Scientist: The target is a DUF6566 domain-containing protein from Burkholderiaceae, possibly just one domain of it: MKTIRYRGYDIQPDCPYFDDIRRWGVRCLIRRSGHDGPQPEPATSQEFFGTEQEAIAAGIECARAMIDGHLDRGTGALVNLERF

The starting binder is an antibody Fv, numbered sequentially along each chain: VH: QVQLQQSDAELVKPGASVKISCKASGYIFIYLYMHWAKQKPEQGLEWIGYISPFSGKTKYNEKFKGKATLTADKSSSTAYMQLNSLTSEDSAVYFCKRESGDHWGQGTTLTVSS VL: DIQMTQSPASLSVSVGETVTITCRASENIFNSLAWYQQKQGKSPQLLVYAANKLFDGVPSRFSGSGSGTQYSLKINSLQSEDFGSYYCQHDYDYPYTFGGGTRLEIK

Here is the predicted structure of the unmutated complex.
Amino acid sequence: MKTIRYRGYDIQPDCPYFDDIRRWGVRCLIRRSGHDGPQPEPATSQEFFGTEQEAIAAGIECARAMIDGHLDRGTGALVNLERF
Amino acid sequence: QVQLQQSDAELVKPGASVKISCKASGYIFIYLYMHWAKQKPEQGLEWIGYISPFSGKTKYNEKFKGKATLTADKSSSTAYMQLNSLTSEDSAVYFCKRESGDHWGQGTTLTVSS
Amino acid sequence: DIQMTQSPASLSVSVGETVTITCRASENIFNSLAWYQQKQGKSPQLLVYAANKLFDGVPSRFSGSGSGTQYSLKINSLQSEDFGSYYCQHDYDYPYTFGGGTRLEIK
């Protein structure tokens, strides 16, 4: 899946498929744009979807909300990717 | 091949409204925000806002709140921008632009003539 | 809002010359900056993203640099197809403001 750049971060969809419930879970990996090295931070939710496309769309939205929270309010786990 | 096809040029009277369309193809429409920009020859480019085609979430440049309304139709893979209460200051070329990559619509020229 | 001050507003130069265009942000934008080229009557085209990453297919005579509040686009050995307008834009915080533009003209 192609990465998406948002507010200085790269979002990579990484949605798992769960055979037991035949549904896609919601997960994206977030990295600082232009940085190779630190382990990415996951963006996840408790939702499941019947199609991969829906799960990916929800994951991207979840990742954007996490980036917004970090940049606008200083909250969340993206401090682990902080620039210095 | 990613393509953003915008609706044709509009000539309208002051006080009217117009709805500009941007039809997307070549990618999955609900994955990416659609952004809109205004360009007047003497003022350069201005960012208007975005819409999420997945959730309908929007964000507007404060300058365009009340002027512009962004919508999207998943079934037709089409984003829309409605401009209200038109004045000569709204005469410009308007672009849609997909978030991520270098994909712009061809532009829609709006002329508001008194 | 973050203001982008772009300079110069216009430039008259000859083919083969080297050009530098600058953008200054009113606050730190953490390399969240793009450069666009626009030919008259056309939509903008991306040259550089993330301050210094060359977009796929863009000739290597273009380069971006800078950090913090100060950013530059450099064009080495200008070609005839490089004339047109250039804009910077940040994507760090809303609204995503553009610089005022630089018109690059043939001398």

How does it sit?

Colleague: Every structure and binding outcome here is computed, and none comes from an assay. Heavy I28, I30, Y31 and F54 lie along a target helix, between Q53 and E61. Heavy S52 and S55 hydrogen-bond to target E61, while heavy E99 and K57 pair with target R64 and D68, respectively. The light chain mainly meets target R5, Y6 and R7.

Scientist: Light F30 makes a backbone hydrogen bond to target R32. Would light F30->D disrupt binding?

Colleague: No, predicted binding looks undisturbed. The aspartate forms a salt bridge with target R32 but sits near target E82, so attraction and repulsion may cancel. Light Y92 also loses target L71. The start remains the running best.

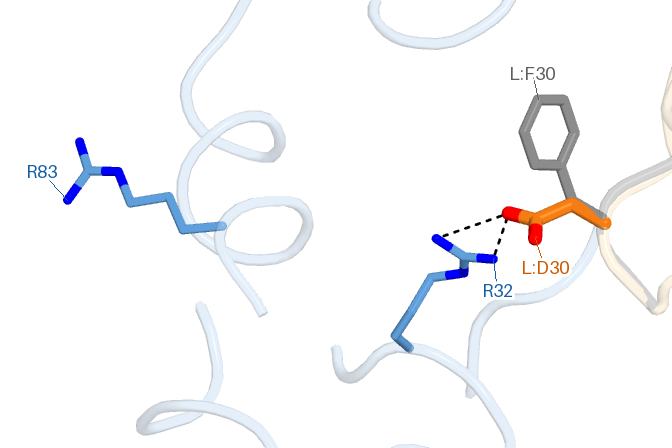
Light F30->D beside target R32 and R83, with the old side chain gray, the new one orange and target residues blue. Throughout, dashed lines are the polar contacts of just the one model drawn; the text goes by what most predictions agree on, which may be fewer bonds.

Scientist: Heavy F54 rests against target A57, A58 and E61, and light framework residue Y49 against target R5. What happens to affinity with heavy F54->L + light Y49->F?

Colleague: Predicted affinity falls, and the pair is dropped. No reliable pose emerges, so contacts cannot explain the loss.

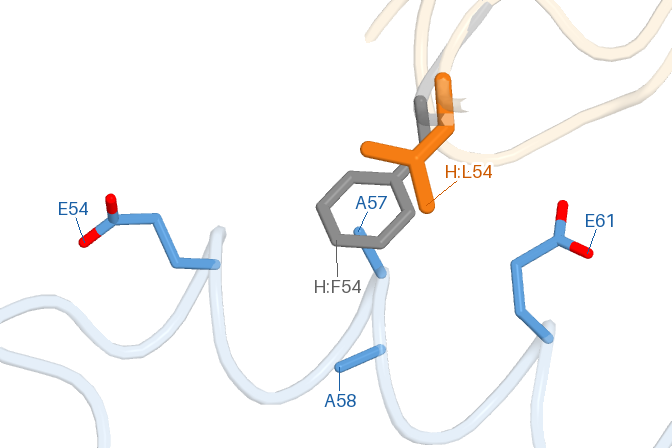
Heavy F54->L with target E54, A57, A58 and E61.

Scientist: Heavy I28 touches target Q53, and heavy S52 bonds to target E61. Does heavy I28->V + heavy S52->L tighten or loosen the complex?

Colleague: It loosens the modelled complex and leaves its arrangement uncertain, so neither is kept. Leucine cannot supply serine's hydrogen bond, though either substitution could be responsible.

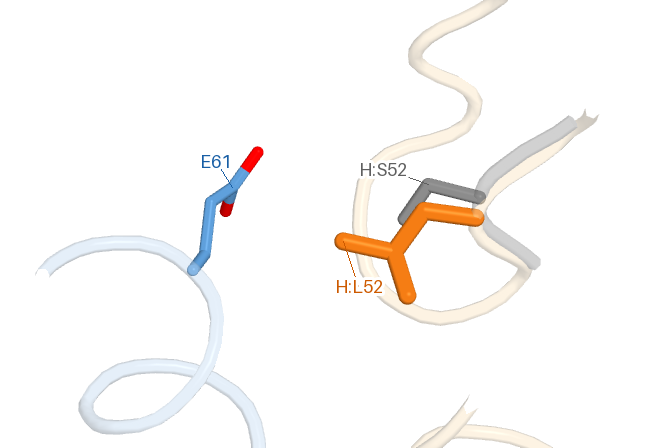
Heavy S52->L with target E61.

Scientist: Heavy Y33 lies against target Y6 and R64; light D93 pairs with target R7, near D72. Is heavy Y33->D + light D93->E a weaker or stronger partner?

Colleague: Far weaker, the prediction suggests, and the start stands. There is no dependable pose, but exchanging a packed ring for a small charged group is a plausible cost.

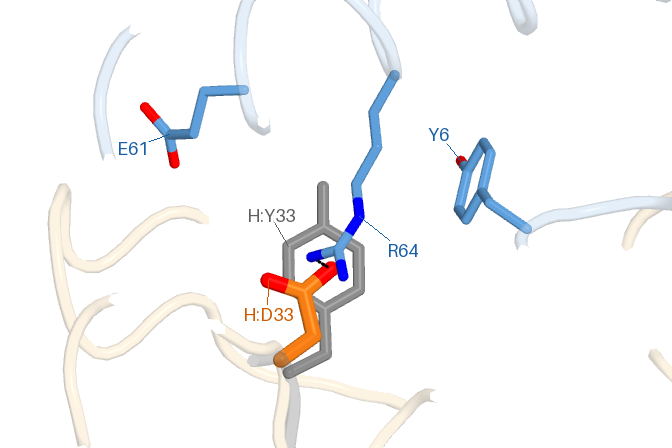
Heavy Y33->D with target Y6, E61 and R64.

Scientist: Light A50, in CDR-L2, only grazes target R5. Suppose light A50->W goes in: what happens to binding?

Colleague: Predicted binding stays put, so alanine remains. Tryptophan reaches target R5, G8 and S33 and bonds to the S33 backbone, yet the added contact brings no clear benefit.

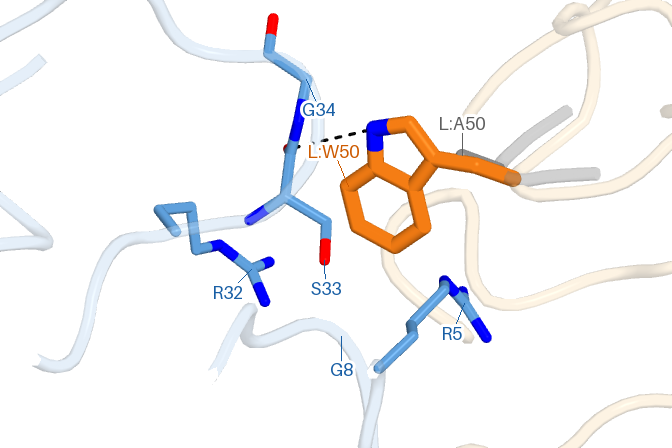
Light A50->W with target R5, G8 and S33.

Scientist: Light F30 has its backbone bond to target R32, and light S32 brushes target R7, G8 and R32. Would light F30->Y + light S32->D disrupt binding?

Colleague: No, it greatly enhances predicted binding and becomes the running best. Tyrosine keeps the backbone bond, and aspartate forms salt bridges with target R5 and R32, although light Y92 leaves target L71. An acid between arginines is a likely reason, but this round does not separate the substitutions.

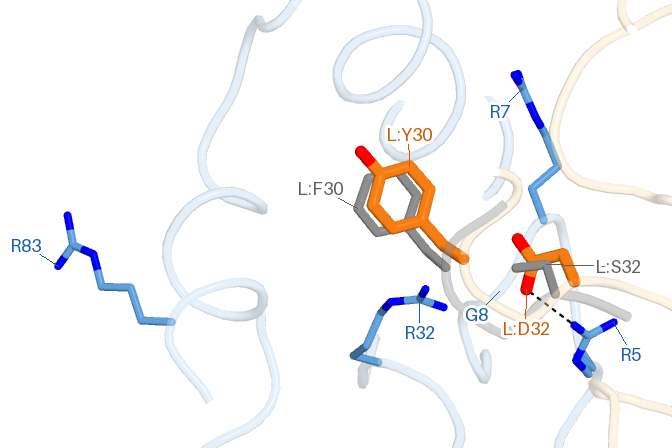
Light F30->Y + light S32->D with target R5, R7, R32 and R83.

Scientist: Light N31 skims target R5, and light D93 still sits by target R7 and D72. What happens to affinity with light N31->Q + light D93->L?

Colleague: Computed affinity rises, and both carry forward. Glutamine makes no lasting contact, while leucine settles against target L71. Heavy S100 gains a bond to the target R5 backbone, and light Y92 meets target R83. Hydrophobic contact and less repulsion from target D72 may outweigh the lost salt bridge.

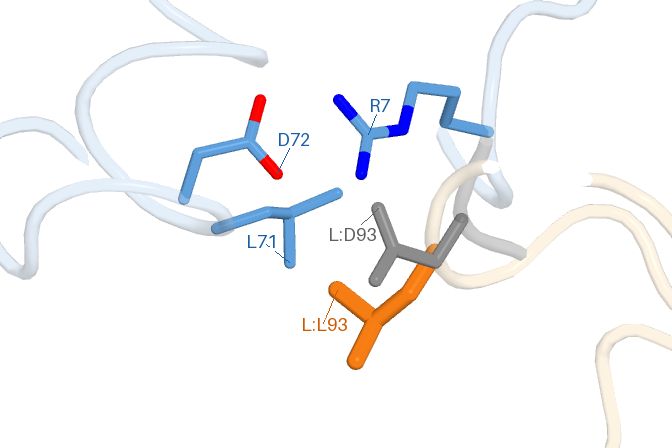
Light D93->L with target R7, L71 and D72.

Scientist: Heavy Y33 contacts target Y6 and R64; light Y94 hydrogen-bonds to target Y6 and leans on R7. Does heavy Y33->W + light Y94->V tighten or loosen the complex?

Colleague: It loosens the modelled complex greatly and is discarded. Tryptophan keeps both contacts and bonds to target E61, but valine has no stable contact. Among other shifts, heavy K57 loses target D68 and heavy E99 loses target Y6. Either the bulkier ring or the missing light-chain ring could be responsible.

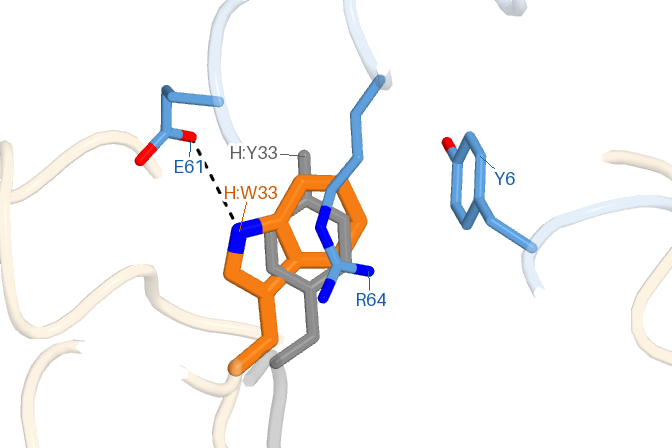
Heavy Y33->W with target Y6, E61 and R64.

Scientist: Heavy F54 covers target A57, A58 and E61, and light D32 now pairs with target R5, R32 and R83. Is heavy F54->E + light D32->E a weaker or stronger partner?

Colleague: Much weaker in the prediction, so the running best holds. Without a trustworthy pose I can only infer that an acid suits neither those alanines nor nearby target E61. The longer light-chain acid may also fit poorly.

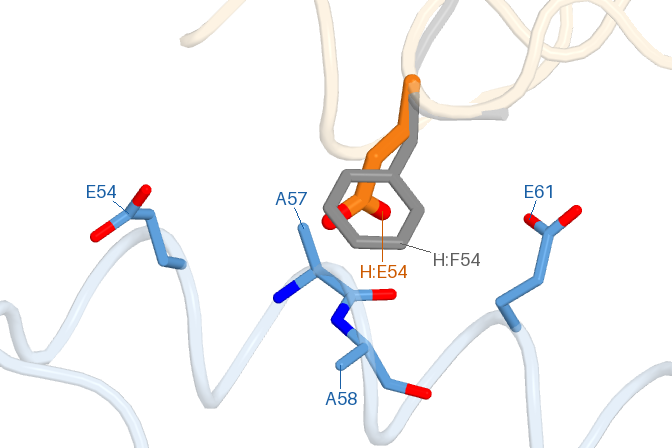
Heavy F54->E laid onto the earlier design's pose, with target E54, A57, A58 and E61.

Scientist: Heavy S100, in CDR-H3, bonds to the backbone of target R5. If heavy S100->N goes in, what happens to binding?

Colleague: Predicted binding increases, giving a new running best. Asparagine keeps that bond and adds packing against target I4 and R5. This closer fit to the strand apparently outweighs losses elsewhere: light Y30 and D32 release target R32, and heavy E99 leaves target Y6.

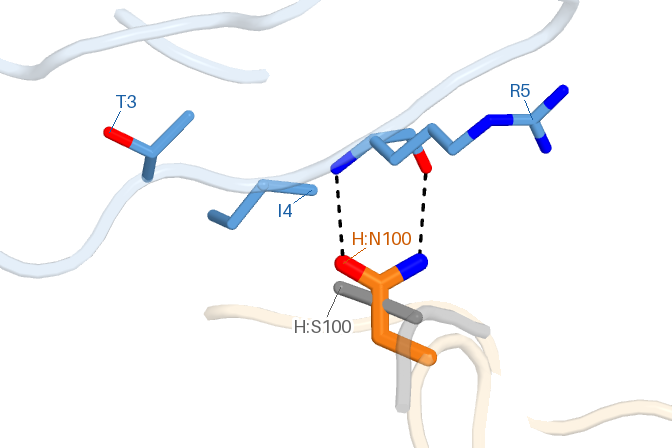
Heavy S100->N with target T3, I4 and R5.

Scientist: Heavy Y31 spans target Q53, I56, A57 and I60, with a backbone bond to R64. Light Q31 hardly reaches target R5. Would heavy Y31->S + light Q31->M disrupt binding?

Colleague: Yes, predicted binding is severely disrupted, and neither is kept. Serine retains only the backbone bond, and methionine finds no steady partner. Lost helix packing is the likely cost, despite a new bond from light D32 to the target G8 backbone.

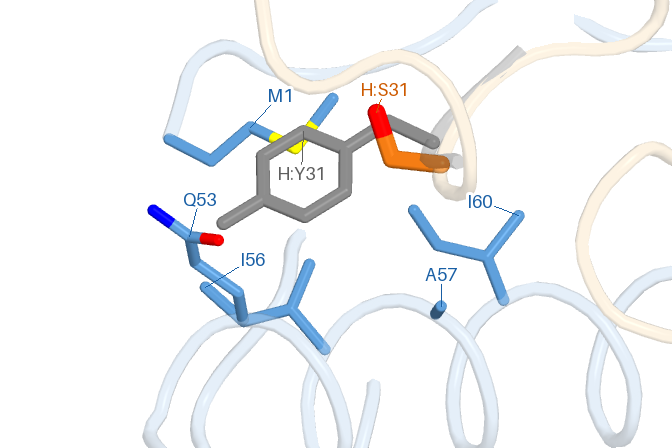
Heavy Y31->S with target Q53, I56, A57 and I60.

Scientist: Heavy Y33 sits on target Y6 and R64, and heavy N100 on target I4 and R5. What happens to affinity with heavy Y33->H + heavy N100->G?

Colleague: Computed affinity falls sharply, so the running best stays. Histidine keeps both contacts and bonds to target R64, and the light chain regains target R32 and L71. Glycine, however, loses hold of the strand. That probably matters, though the smaller ring may contribute.

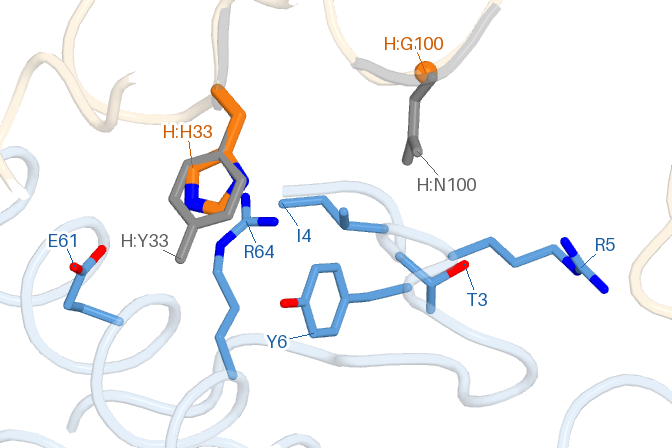
Heavy Y33->H + heavy N100->G with target I4, R5, Y6 and R64.

Scientist: Heavy Y31 covers the helix, and light Y30 now rests on target R83 and F84. Does heavy Y31->D + light Y30->G tighten or loosen the complex?

Colleague: The modelled complex is far looser, and the pair is dropped. Aspartate keeps only target I60 and the backbone bond to R64, while glycine just grazes target R32. Removing two rings probably sacrifices too much packing.

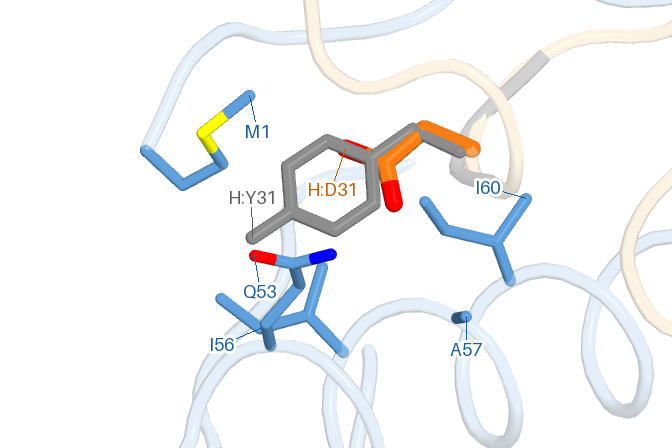
Heavy Y31->D with target Q53, I56, A57 and I60.

Scientist: Light Y92, in CDR-L3, makes a backbone bond to target R7. Is light Y92->W a weaker or stronger partner?

Colleague: Weaker, it appears from the prediction, so tyrosine stays. Tryptophan keeps the bond and adds contact with target L71, which leaves the decline unexplained.

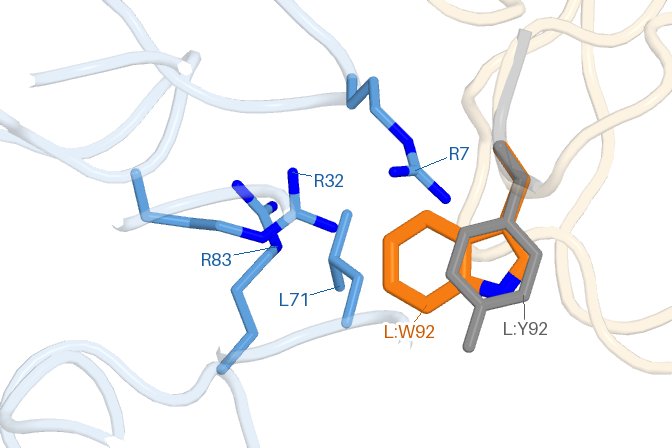
Light Y92->W with target R7, R32, L71 and R83.

Scientist: Beside heavy Y31 on the helix, heavy L32 touches target I4. Suppose heavy Y31->V + heavy L32->Y goes in: what happens to binding?

Colleague: Predicted binding stays put, as does the running best. Valine touches only target A57, the new tyrosine keeps target I4, and heavy I30 gains target E54. Valine's hydrophobicity may suffice where serine and aspartate seem not to, or the neighbouring tyrosine may compensate.

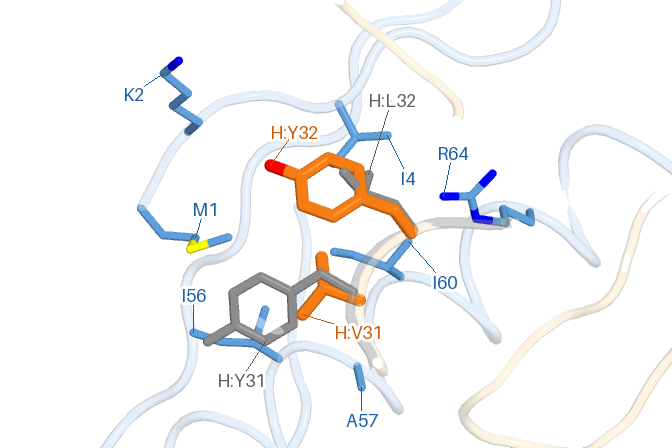
Heavy Y31->V + heavy L32->Y with target I4, I56, A57 and I60.

Scientist: Heavy I30 touches target A57, and heavy E99 pairs with target R64. Would heavy I30->V + heavy E99->Q disrupt binding?

Colleague: Yes, predicted binding drops steeply, and both are discarded. No reliable pose is available. Neutral glutamine cannot form the salt bridge, a likely cause, although the shorter valine could contribute.

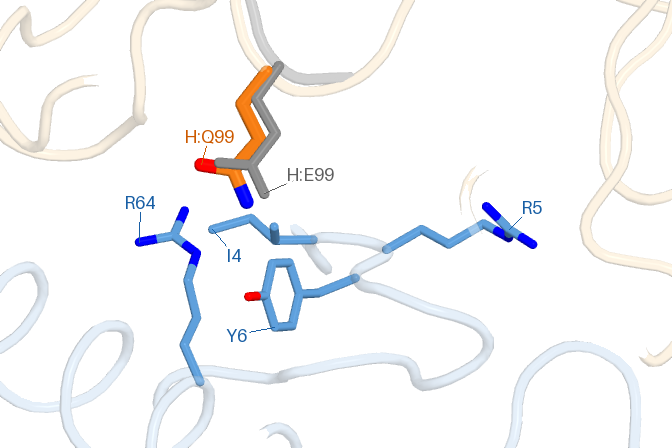
Heavy E99->Q laid onto the earlier design's pose, with target Y6 and R64.

Scientist: Light Y94 bonds to target Y6 and contacts R7, while light Y96 only brushes both. What happens to affinity with light Y94->W + light Y96->F?

Colleague: Computed affinity holds steady, and neither is adopted. Tryptophan lies against target Y6 and R7, and phenylalanine against R7. Ring packing may make up for the lost hydrogen bond.

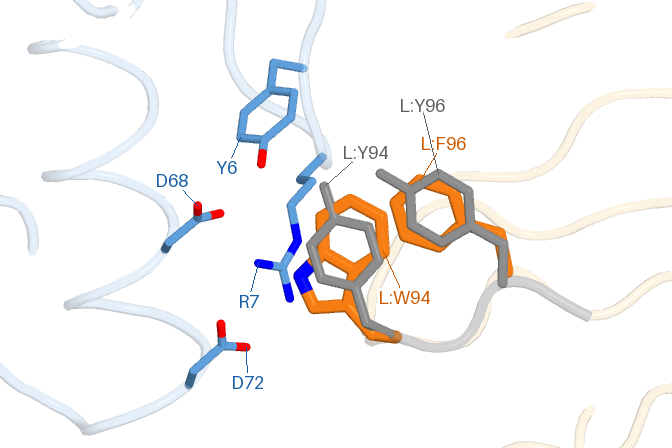
Light Y94->W + light Y96->F with target Y6, R7, D68 and D72.

Scientist: Light D91 forms a salt bridge with target R5. Does light D91->E tighten or loosen the complex?

Colleague: Neither; the modelled complex is about as tight, and aspartate stays. Glutamate only skims target R5 and R7, suggesting this bridge is dispensable, perhaps because light D32 also pairs with target R5.

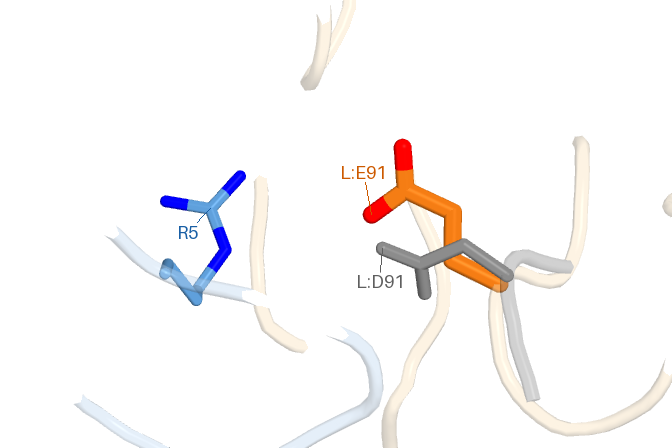
Light D91->E with target R5.

Scientist: Which design is best overall?

Colleague: The one carrying heavy S100->N + light F30->Y + light N31->Q + light S32->D + light D93->L. It is predicted to bind far better than the start, with a confidently modelled interface: VH: QVQLQQSDAELVKPGASVKISCKASGYIFIYLYMHWAKQKPEQGLEWIGYISPFSGKTKYNEKFKGKATLTADKSSSTAYMQLNSLTSEDSAVYFCKRENGDHWGQGTTLTVSS VL: DIQMTQSPASLSVSVGETVTITCRASENIYQDLAWYQQKQGKSPQLLVYAANKLFDGVPSRFSGSGSGTQYSLKINSLQSEDFGSYYCQHDYLYPYTFGGGTRLEIK

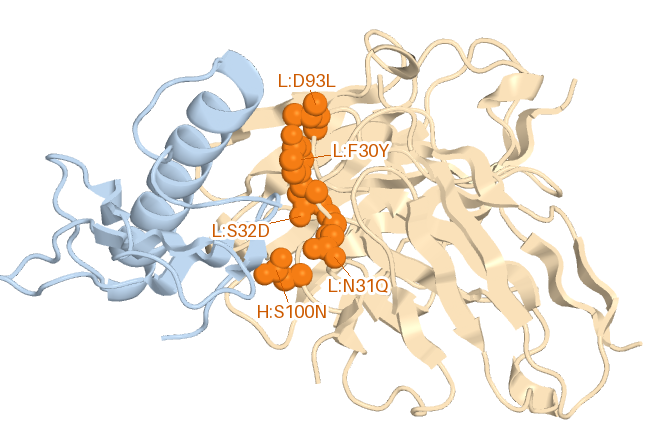
The whole final complex, with the target pale blue, the binder pale orange and side chains that differ from the start as orange spheres.

Scientist: What does this target want from a binder?

Colleague: The predictions favor hydrophobic cover on the target helix from heavy I28, I30, Y31 and F54, with heavy Y33 against target Y6 and R64. Around that, they favor complementary polar groups: heavy S52 and S55 for target E61, heavy E99 for target R64, and heavy K57 for target D68.

At the target strand and nearby, they favor asparagine at heavy 100, the only gain traced to a single substitution. Paired changes support aspartate at light 32 among the target arginines, leucine at light 93 beside target L71, and aromatic rings at light 30 and 94.

They disfavor variants with small polar residues at heavy 31, glycine at heavy 100, or the tested replacements of heavy Y33, S52, F54 and E99, though each comes with a second substitution. Extra bulk alone earns nothing here: tryptophan leaves predicted binding level at light 50 and weakens it at light 92.